# Side-chain substitutions in a minibinder against a bacterial putative pre-16S rRNA nuclease

The site on this putative pre-16S rRNA nuclease posed a mixed chemical problem. A largely polar loop ran into a strand with exposed hydrophobic side chains, beside helices carrying both positive and negative charges. A binder had to cover the nonpolar surface while accommodating the polar groups around it.

Target sequence: MRFLAIDVGEKRIGLAITDPTNTIALEHSVVSPDQFKEKLQELFETEGVGAIVVGRPRNLNGDLGPQSKKIEDFIKKEVVGINIEIIWEDESLTSKMAEDELKRKGYSGKEIKEKVDVVAARIILESYLRRI

Starting 85-residue binder: QLEEFARLIAELRDEFQRRGGDPGLERYFREFQRFLEEYRDIVERRYVSKDPEDDEAFERRLDRLYRRFLRFRRRYRRFLRRRAQ

A model of the two together, with the target as the first chain:
Amino acid sequence: MRFLAIDVGEKRIGLAITDPTNTIALEHSVVSPDQFKEKLQELFETEGVGAIVVGRPRNLNGDLGPQSKKIEDFIKKEVVGINIEIIWEDESLTSKMAEDELKRKGYSGKEIKEKVDVVAARIILESYLRRI
Amino acid sequence: QLEEFARLIAELRDEFQRRGGDPGLERYFREFQRFLEEYRDIVERRYVSKDPEDDEAFERRLDRLYRRFLRFRRRYRRFLRRRAQ
């Protein structure tokens, strides 16, 4: 069973998946929210994804807040009918960490905008793999 | 071969986390990060983007990196033994 990490955004969802040995996090793809369920079903069926690791951002005062509730509601709806476990990974600064990594690697502002979601998903998955 | 390489990468990653903040290891840590990035690139091309390559080509690329990684790991372990004396 492999893990899929999910960085949920309003217009873009970043996906990262473990390698076949569940040892490292791989950057996978970016999809729109309206295509997410179809992609999740595909990865469940073809890649053996059995659990999703979902980032829950905290607001500045440390509370999960309305954005995290929106993410929870979205994910719980999207997994209906798919035999998959939801793992919540509380995150702070993951998008900033992804942006900083891309800046250090010399990516342009346009390239960073295109890549930040999938890198954030990978960072979420790396954080989870360190805990287990 | 992939399972063994992945396990050794995970072991060394965990060791560097335990030894974090040691300035004497910073050069080895950076070299390890380069190996990790190369390893991720090889595996992503195979299992995510699924770039066209046959199984033998994939295994050759992975084996070449694995041999370089083993030489690096031996250098690192030798360095640690000398420091401990």

Binder helices 1 and 2 lay against the target's loop (D19 to I24) and strand (A25 to H28). All structures and binding changes came from computational prediction, and none was measured experimentally. Each candidate was built on and compared with the reference, the best design up to that point.

## L36F and Y47F

Together, L36F and Y47F were predicted to weaken binding greatly. Binder L36 had grazed target I24, and Y47 had rested on target P20. The candidate could not be placed reliably, so the added bulk and the missing hydroxyl both remained possible causes.

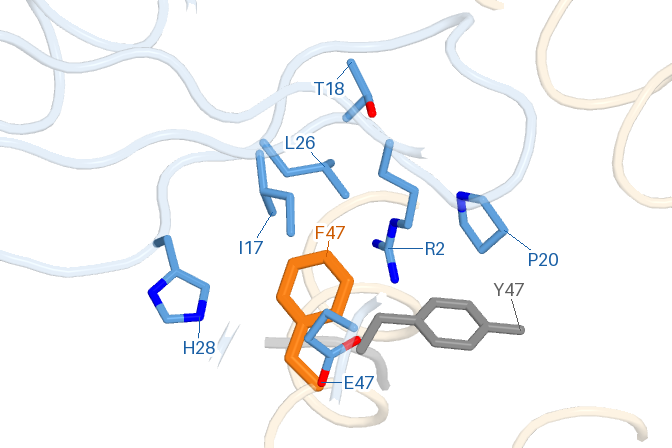
Y47F is shown near target P20, L26 and H28, with the old side chain gray, the new one orange and target residues blue. Each close-up shows one of several predicted models, with close polar atoms joined by dashes; the text counts only contacts that most of the models share.

## A6R and Y39F

Predicted binding was sharply reduced by A6R with Y39F, and no dependable pose emerged. Binder A6 had sat against target T23, and Y39 against target I24. A long arginine may not have fitted the alanine's space, although loss of the tyrosine hydroxyl could also have mattered.

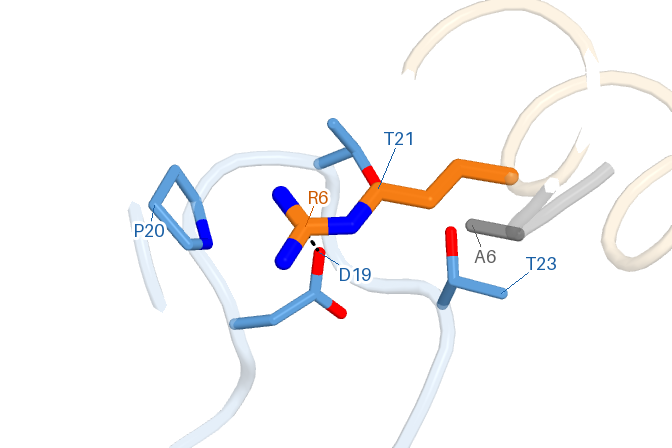
A6R is shown with target D19, P20, T21 and T23.

## A6Q and L36V

A6Q with L36V was predicted to be strongly deleterious, leaving the binder's position uncertain. Glutamine lengthened the side chain facing target T23, while valine shortened the one near target I24. Crowding at binder position 6 was again plausible but unproven.

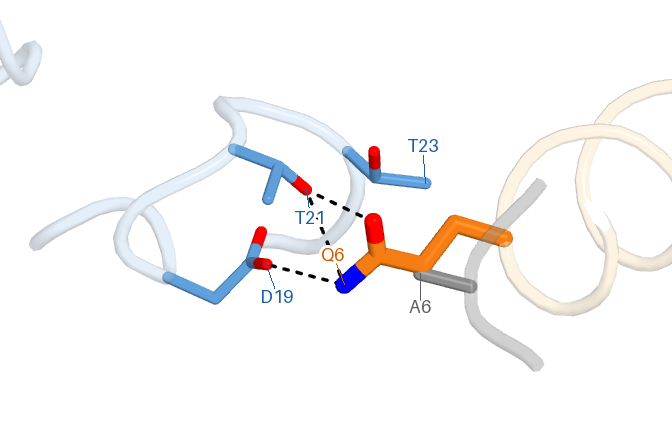
A6Q is shown beside target D19, T21 and T23.

## A6G, V48D and L80V

The combination of A6G, V48D and L80V was predicted to destabilize the complex severely, and no reliable arrangement was found. Glycine removed the methyl group touching target T23 and tends to loosen helices. Aspartate put a charge where binder V48 had met target L26 and H28. Binder L80 had made no consistent target contact.

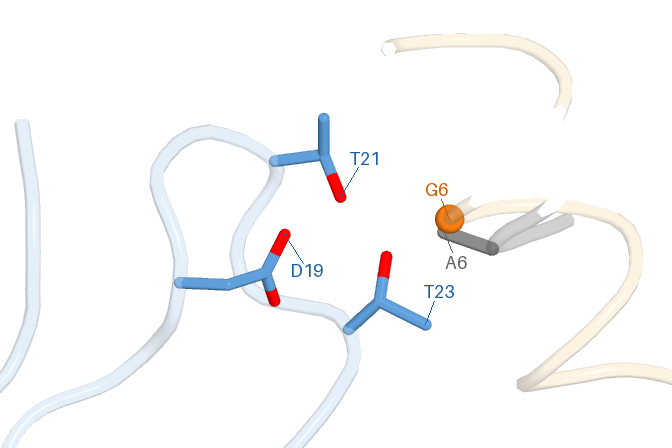
A6G is shown near target D19, T21 and T23.

## L2Y and E53W

L2Y with E53W was predicted to boost binding greatly, and this candidate became the reference. Binder Y2 kept the leucine's contact with target T21 and added a hydrogen bond to target D19, a natural partner for a tyrosine hydroxyl. Elsewhere, binder V43 reached target I24, while binder K50 lost its salt bridge to target E47. Loop position 53 had no persistent target contact before or after. Y2 therefore offered the more direct explanation, although its effect was not isolated.

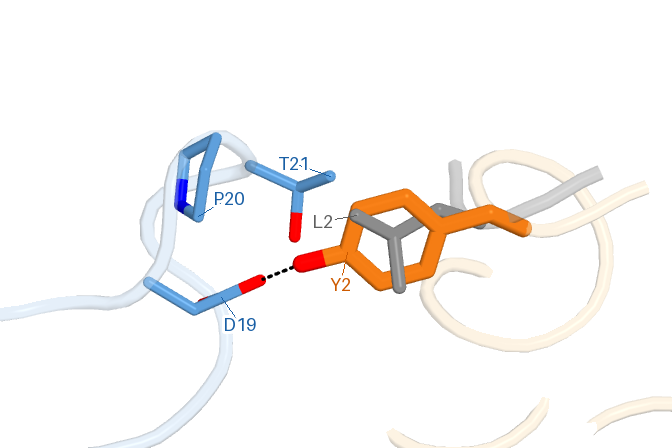
L2Y is shown with target D19, P20 and T21.

## Y39W and E44M

Predicted binding fell steeply with Y39W and E44M. Binder W39 touched target T23 as well as I24, but binder R13 lost its hydrogen bond to the T23 backbone, and A6 left target T21. Binder M44 lay against target L26 and E27 without the glutamate's hydrogen bond to the E27 backbone. Nonpolar contact apparently did not compensate for the lost bonds.

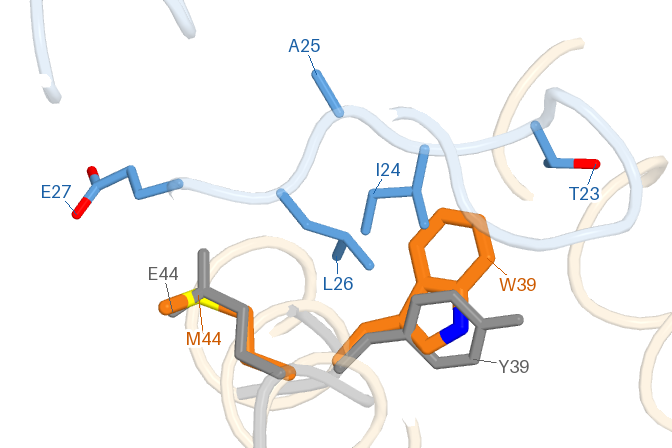
E44M and Y39W are shown along target T23 to E27.

## E3N and Y39W

E3N with Y39W was predicted to diminish binding. Binder position 3 only brushed target T21 in either form. W39 again spanned target T23 and I24, while binder A6 and V43 lost contact with target T21 and I24, respectively. Both tryptophan candidates thus suggested that the larger ring displaced neighboring contacts.

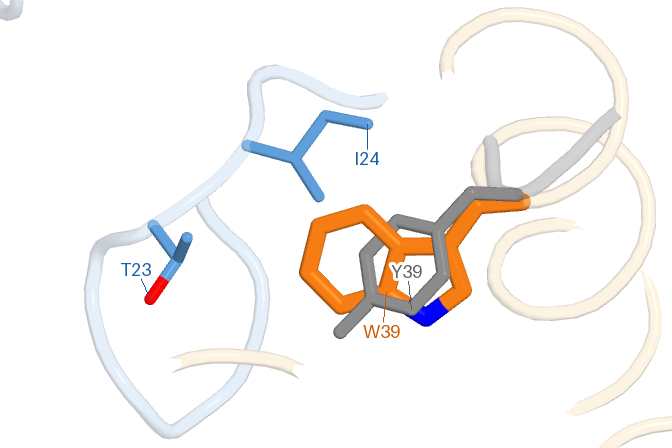
Y39W is shown against target T23 and I24.

## Y2K, R13H and V43K

Y2K, R13H and V43K together were predicted to weaken binding drastically, with no trustworthy pose. They replaced the binder residues that hydrogen-bonded to target D19 and the T23 backbone, and placed a charge where valine had covered target I24 and L26. Any of these could have been costly.

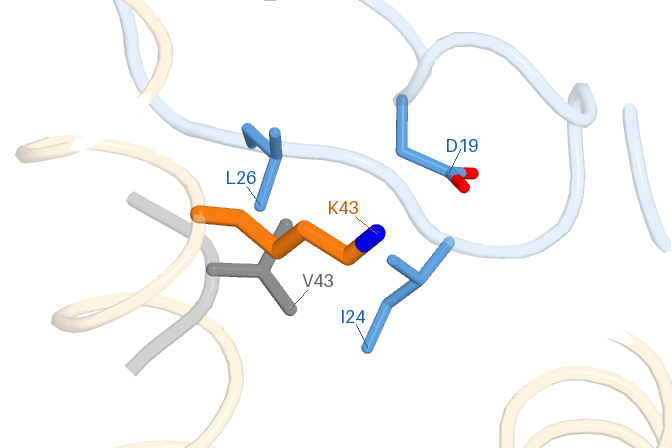
V43K is shown near target D19, I24 and L26.

## R13N, Q17E and E37Y

A large reduction in predicted binding followed R13N, Q17E and E37Y. Binder N13 lost the bond to the target T23 backbone, probably for lack of reach. Binder E17 only skimmed target R130, despite their opposite charges, whereas glutamine had rested against it. Binder Y37 added just a faint contact with target Y107 to that with K105.

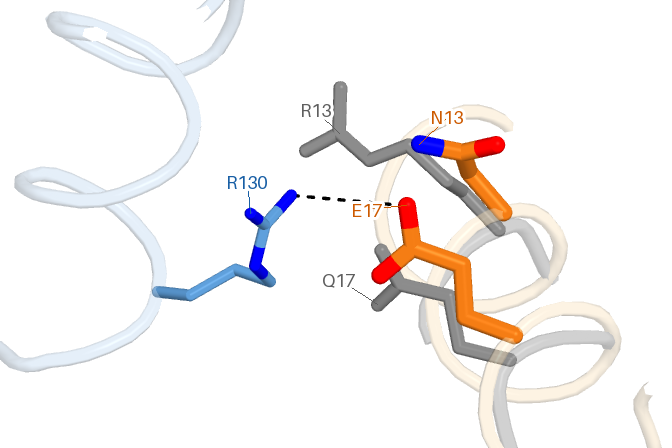
Q17E and R13N are shown near target R130, with the old binder laid onto the new pose.

## R13A and Y39R

R13A with Y39R was predicted to be highly deleterious. Alanine could not supply the hydrogen bond to the target T23 backbone, and binder A6 lost contact with target T21 and T23, suggesting that helix 1 had loosened. Binder R39 still touched target I24 but brought a charge to that hydrophobic side chain.

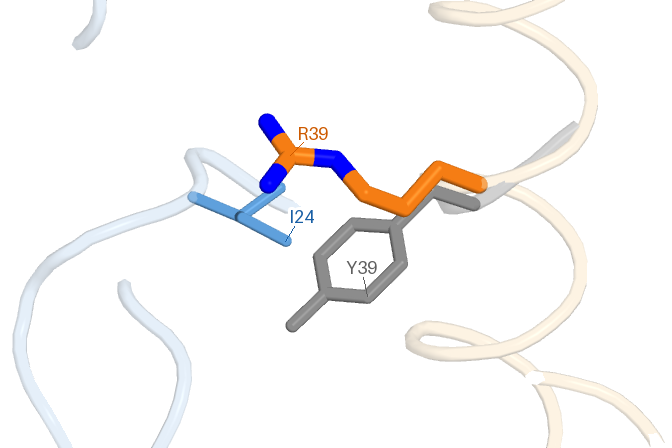
Y39R is shown beside target I24.

## E37R and R40K

E37R with R40K was predicted to destabilize the complex substantially. Binder R37 lost a marginal contact with target K105. Binder K40 still met target I24 and stayed near the like-charged R122, but lacked the arginine's packing against R122 and its salt bridge, here to target E27. Binder E44 also lost its backbone bond to E27. Positive charge alone seemed insufficient at position 40.

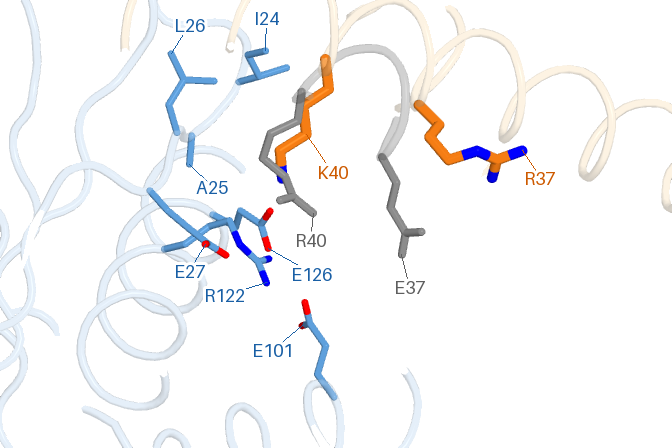
R40K and E37R are shown with target I24, E27, R122 and E126.

## E37A, R40Q and E44Y

Predicted binding was far lower with E37A, R40Q and E44Y, and the pose was unresolved. Alanine replaced a residue with little target contact, and glutamine removed the charge needed for the salt bridge to target E27. Tyrosine put a bulky ring where binder E44 had bonded to the E27 backbone. Their contributions could not be separated.

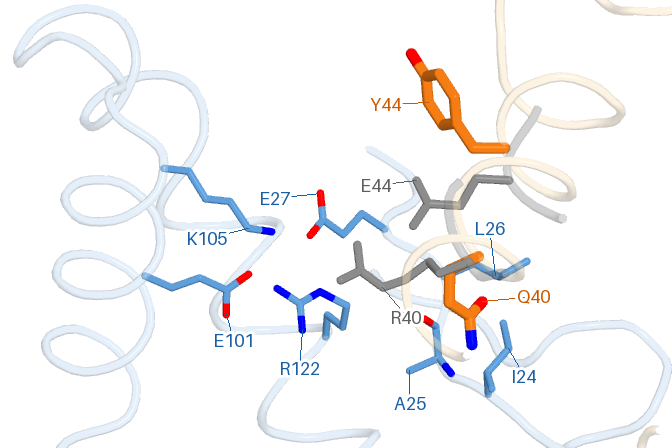
R40Q and E44Y are shown near target I24, L26, E27 and R122, with the candidate laid onto the earlier design's pose.

## Y39M, V43L and E44Q

Y39M, V43L and E44Q were jointly predicted to strengthen binding, and all three entered the reference. Binder M39 preserved contact with target I24, while the longer L43 covered target I24 and L26 and reached D19. Binder Q44 retained the hydrogen bond to the target E27 backbone without placing a negative charge beside that residue's carboxylate. Fuller packing and reduced repulsion may both have helped.

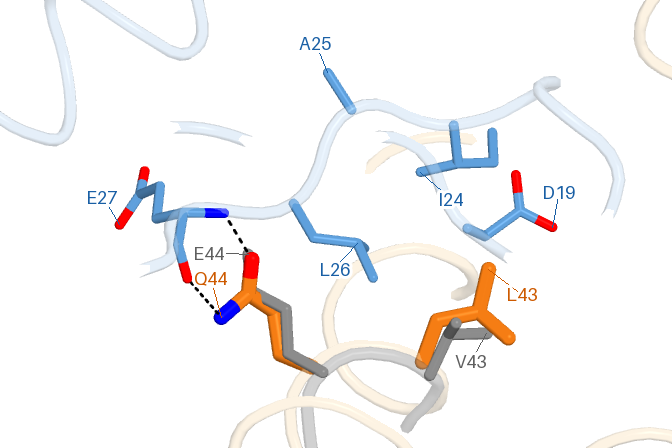
E44Q and V43L are shown with target D19, I24, L26 and E27.

## A6S and A10R

Predicted binding was improved by A6S with A10R, and both were carried into the reference. Binder S6 kept the alanine's contacts with target T21 and T23 and added a hydrogen bond to T21. Binder R10 lay against and hydrogen-bonded to T23, which alanine had hardly reached. Serine plausibly suited position 6 by offering a hydroxyl with little extra bulk, unlike arginine, glutamine or glycine.

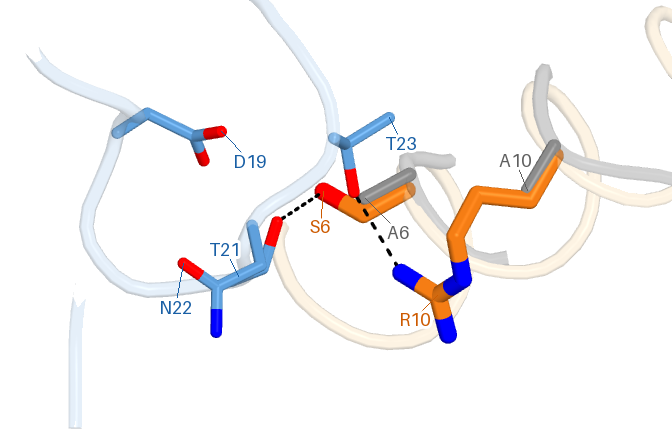
A6S and A10R are shown along target D19, T21, N22 and T23.

## Y2V and R40Q

Y2V with R40Q was predicted to diminish binding. Binder V2 gave up the tyrosine's contacts with target D19 and T21. Binder Q40 kept target I24 and removed the charge near K105 and R122, but lost the packing against R122 and the salt bridge, now to target E126. Relieving repulsion apparently did not offset the combined losses.

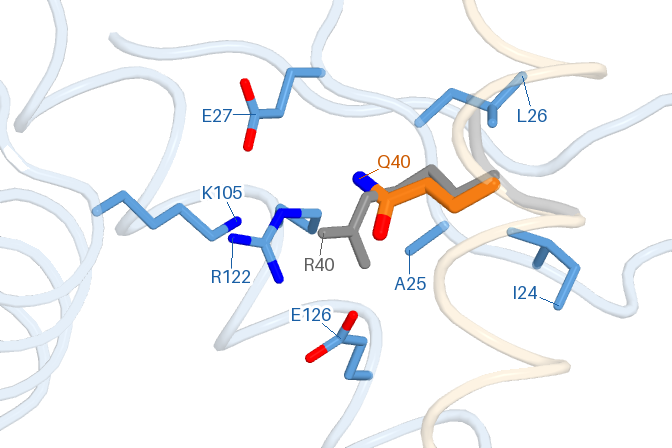
R40Q is shown among target I24, K105, R122 and E126.

## R13Q and Y47K

R13Q with Y47K was predicted to weaken binding considerably. Binder Q13 lost the target T23 backbone bond and merely grazed target R130, while K47 gave up the ring's contact with target P20. Binder Q17 also lost a hydrogen bond to the R130 backbone, and V48 left target H28, suggesting that both helices had been disturbed.

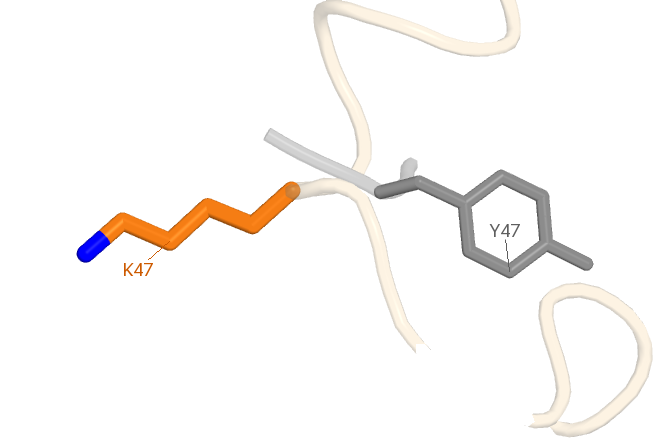
Y47K is shown with the old binder laid onto the new pose and no target residue close enough to be drawn.

## The best design and the target's preferences

The best design carried L2Y, A6S, A10R, Y39M, V43L, E44Q and E53W. Its interface was modelled with confidence, and its predicted binding was greatly improved over the start.

Final binder sequence: QYEEFSRLIRELRDEFQRRGGDPGLERYFREFQRFLEEMRDILQRRYVSKDPWDDEAFERRLDRLYRRFLRFRRRYRRFLRRRAQ

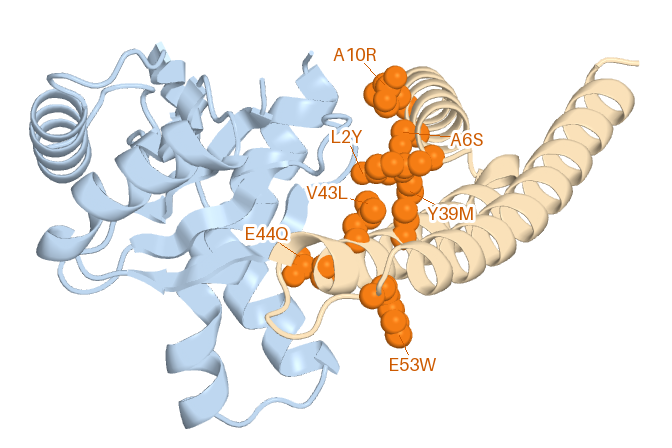
The final complex is shown with the target pale blue, the binder pale orange and side chains that differ from the start as orange spheres.

Because substitutions were always combined, preferences at single positions remained inferences. On binder helix 1, the predictions favored hydrogen bonding to the target loop: tyrosine at 2 for D19, a small serine at 6 for T21, and arginines at 10 and 13 for T23. Binder I9 and Q17 added contacts with target T23 and R130, respectively.

On binder helix 2, they favored methionine at 39 and leucine at 43 over target I24, with Y47 against target P20 and V48 against target L26 and H28. Arginine was preferred at 40 for its packing and salt bridge, and a neutral amide at 44 for the target E27 backbone.

The predictions argued against replacing binder Y2, R13, R40 or Y47, against long side chains or glycine at 6, against tryptophan at 39 or hydrophobic residues at 44, and against charges at 39, 43 or 48.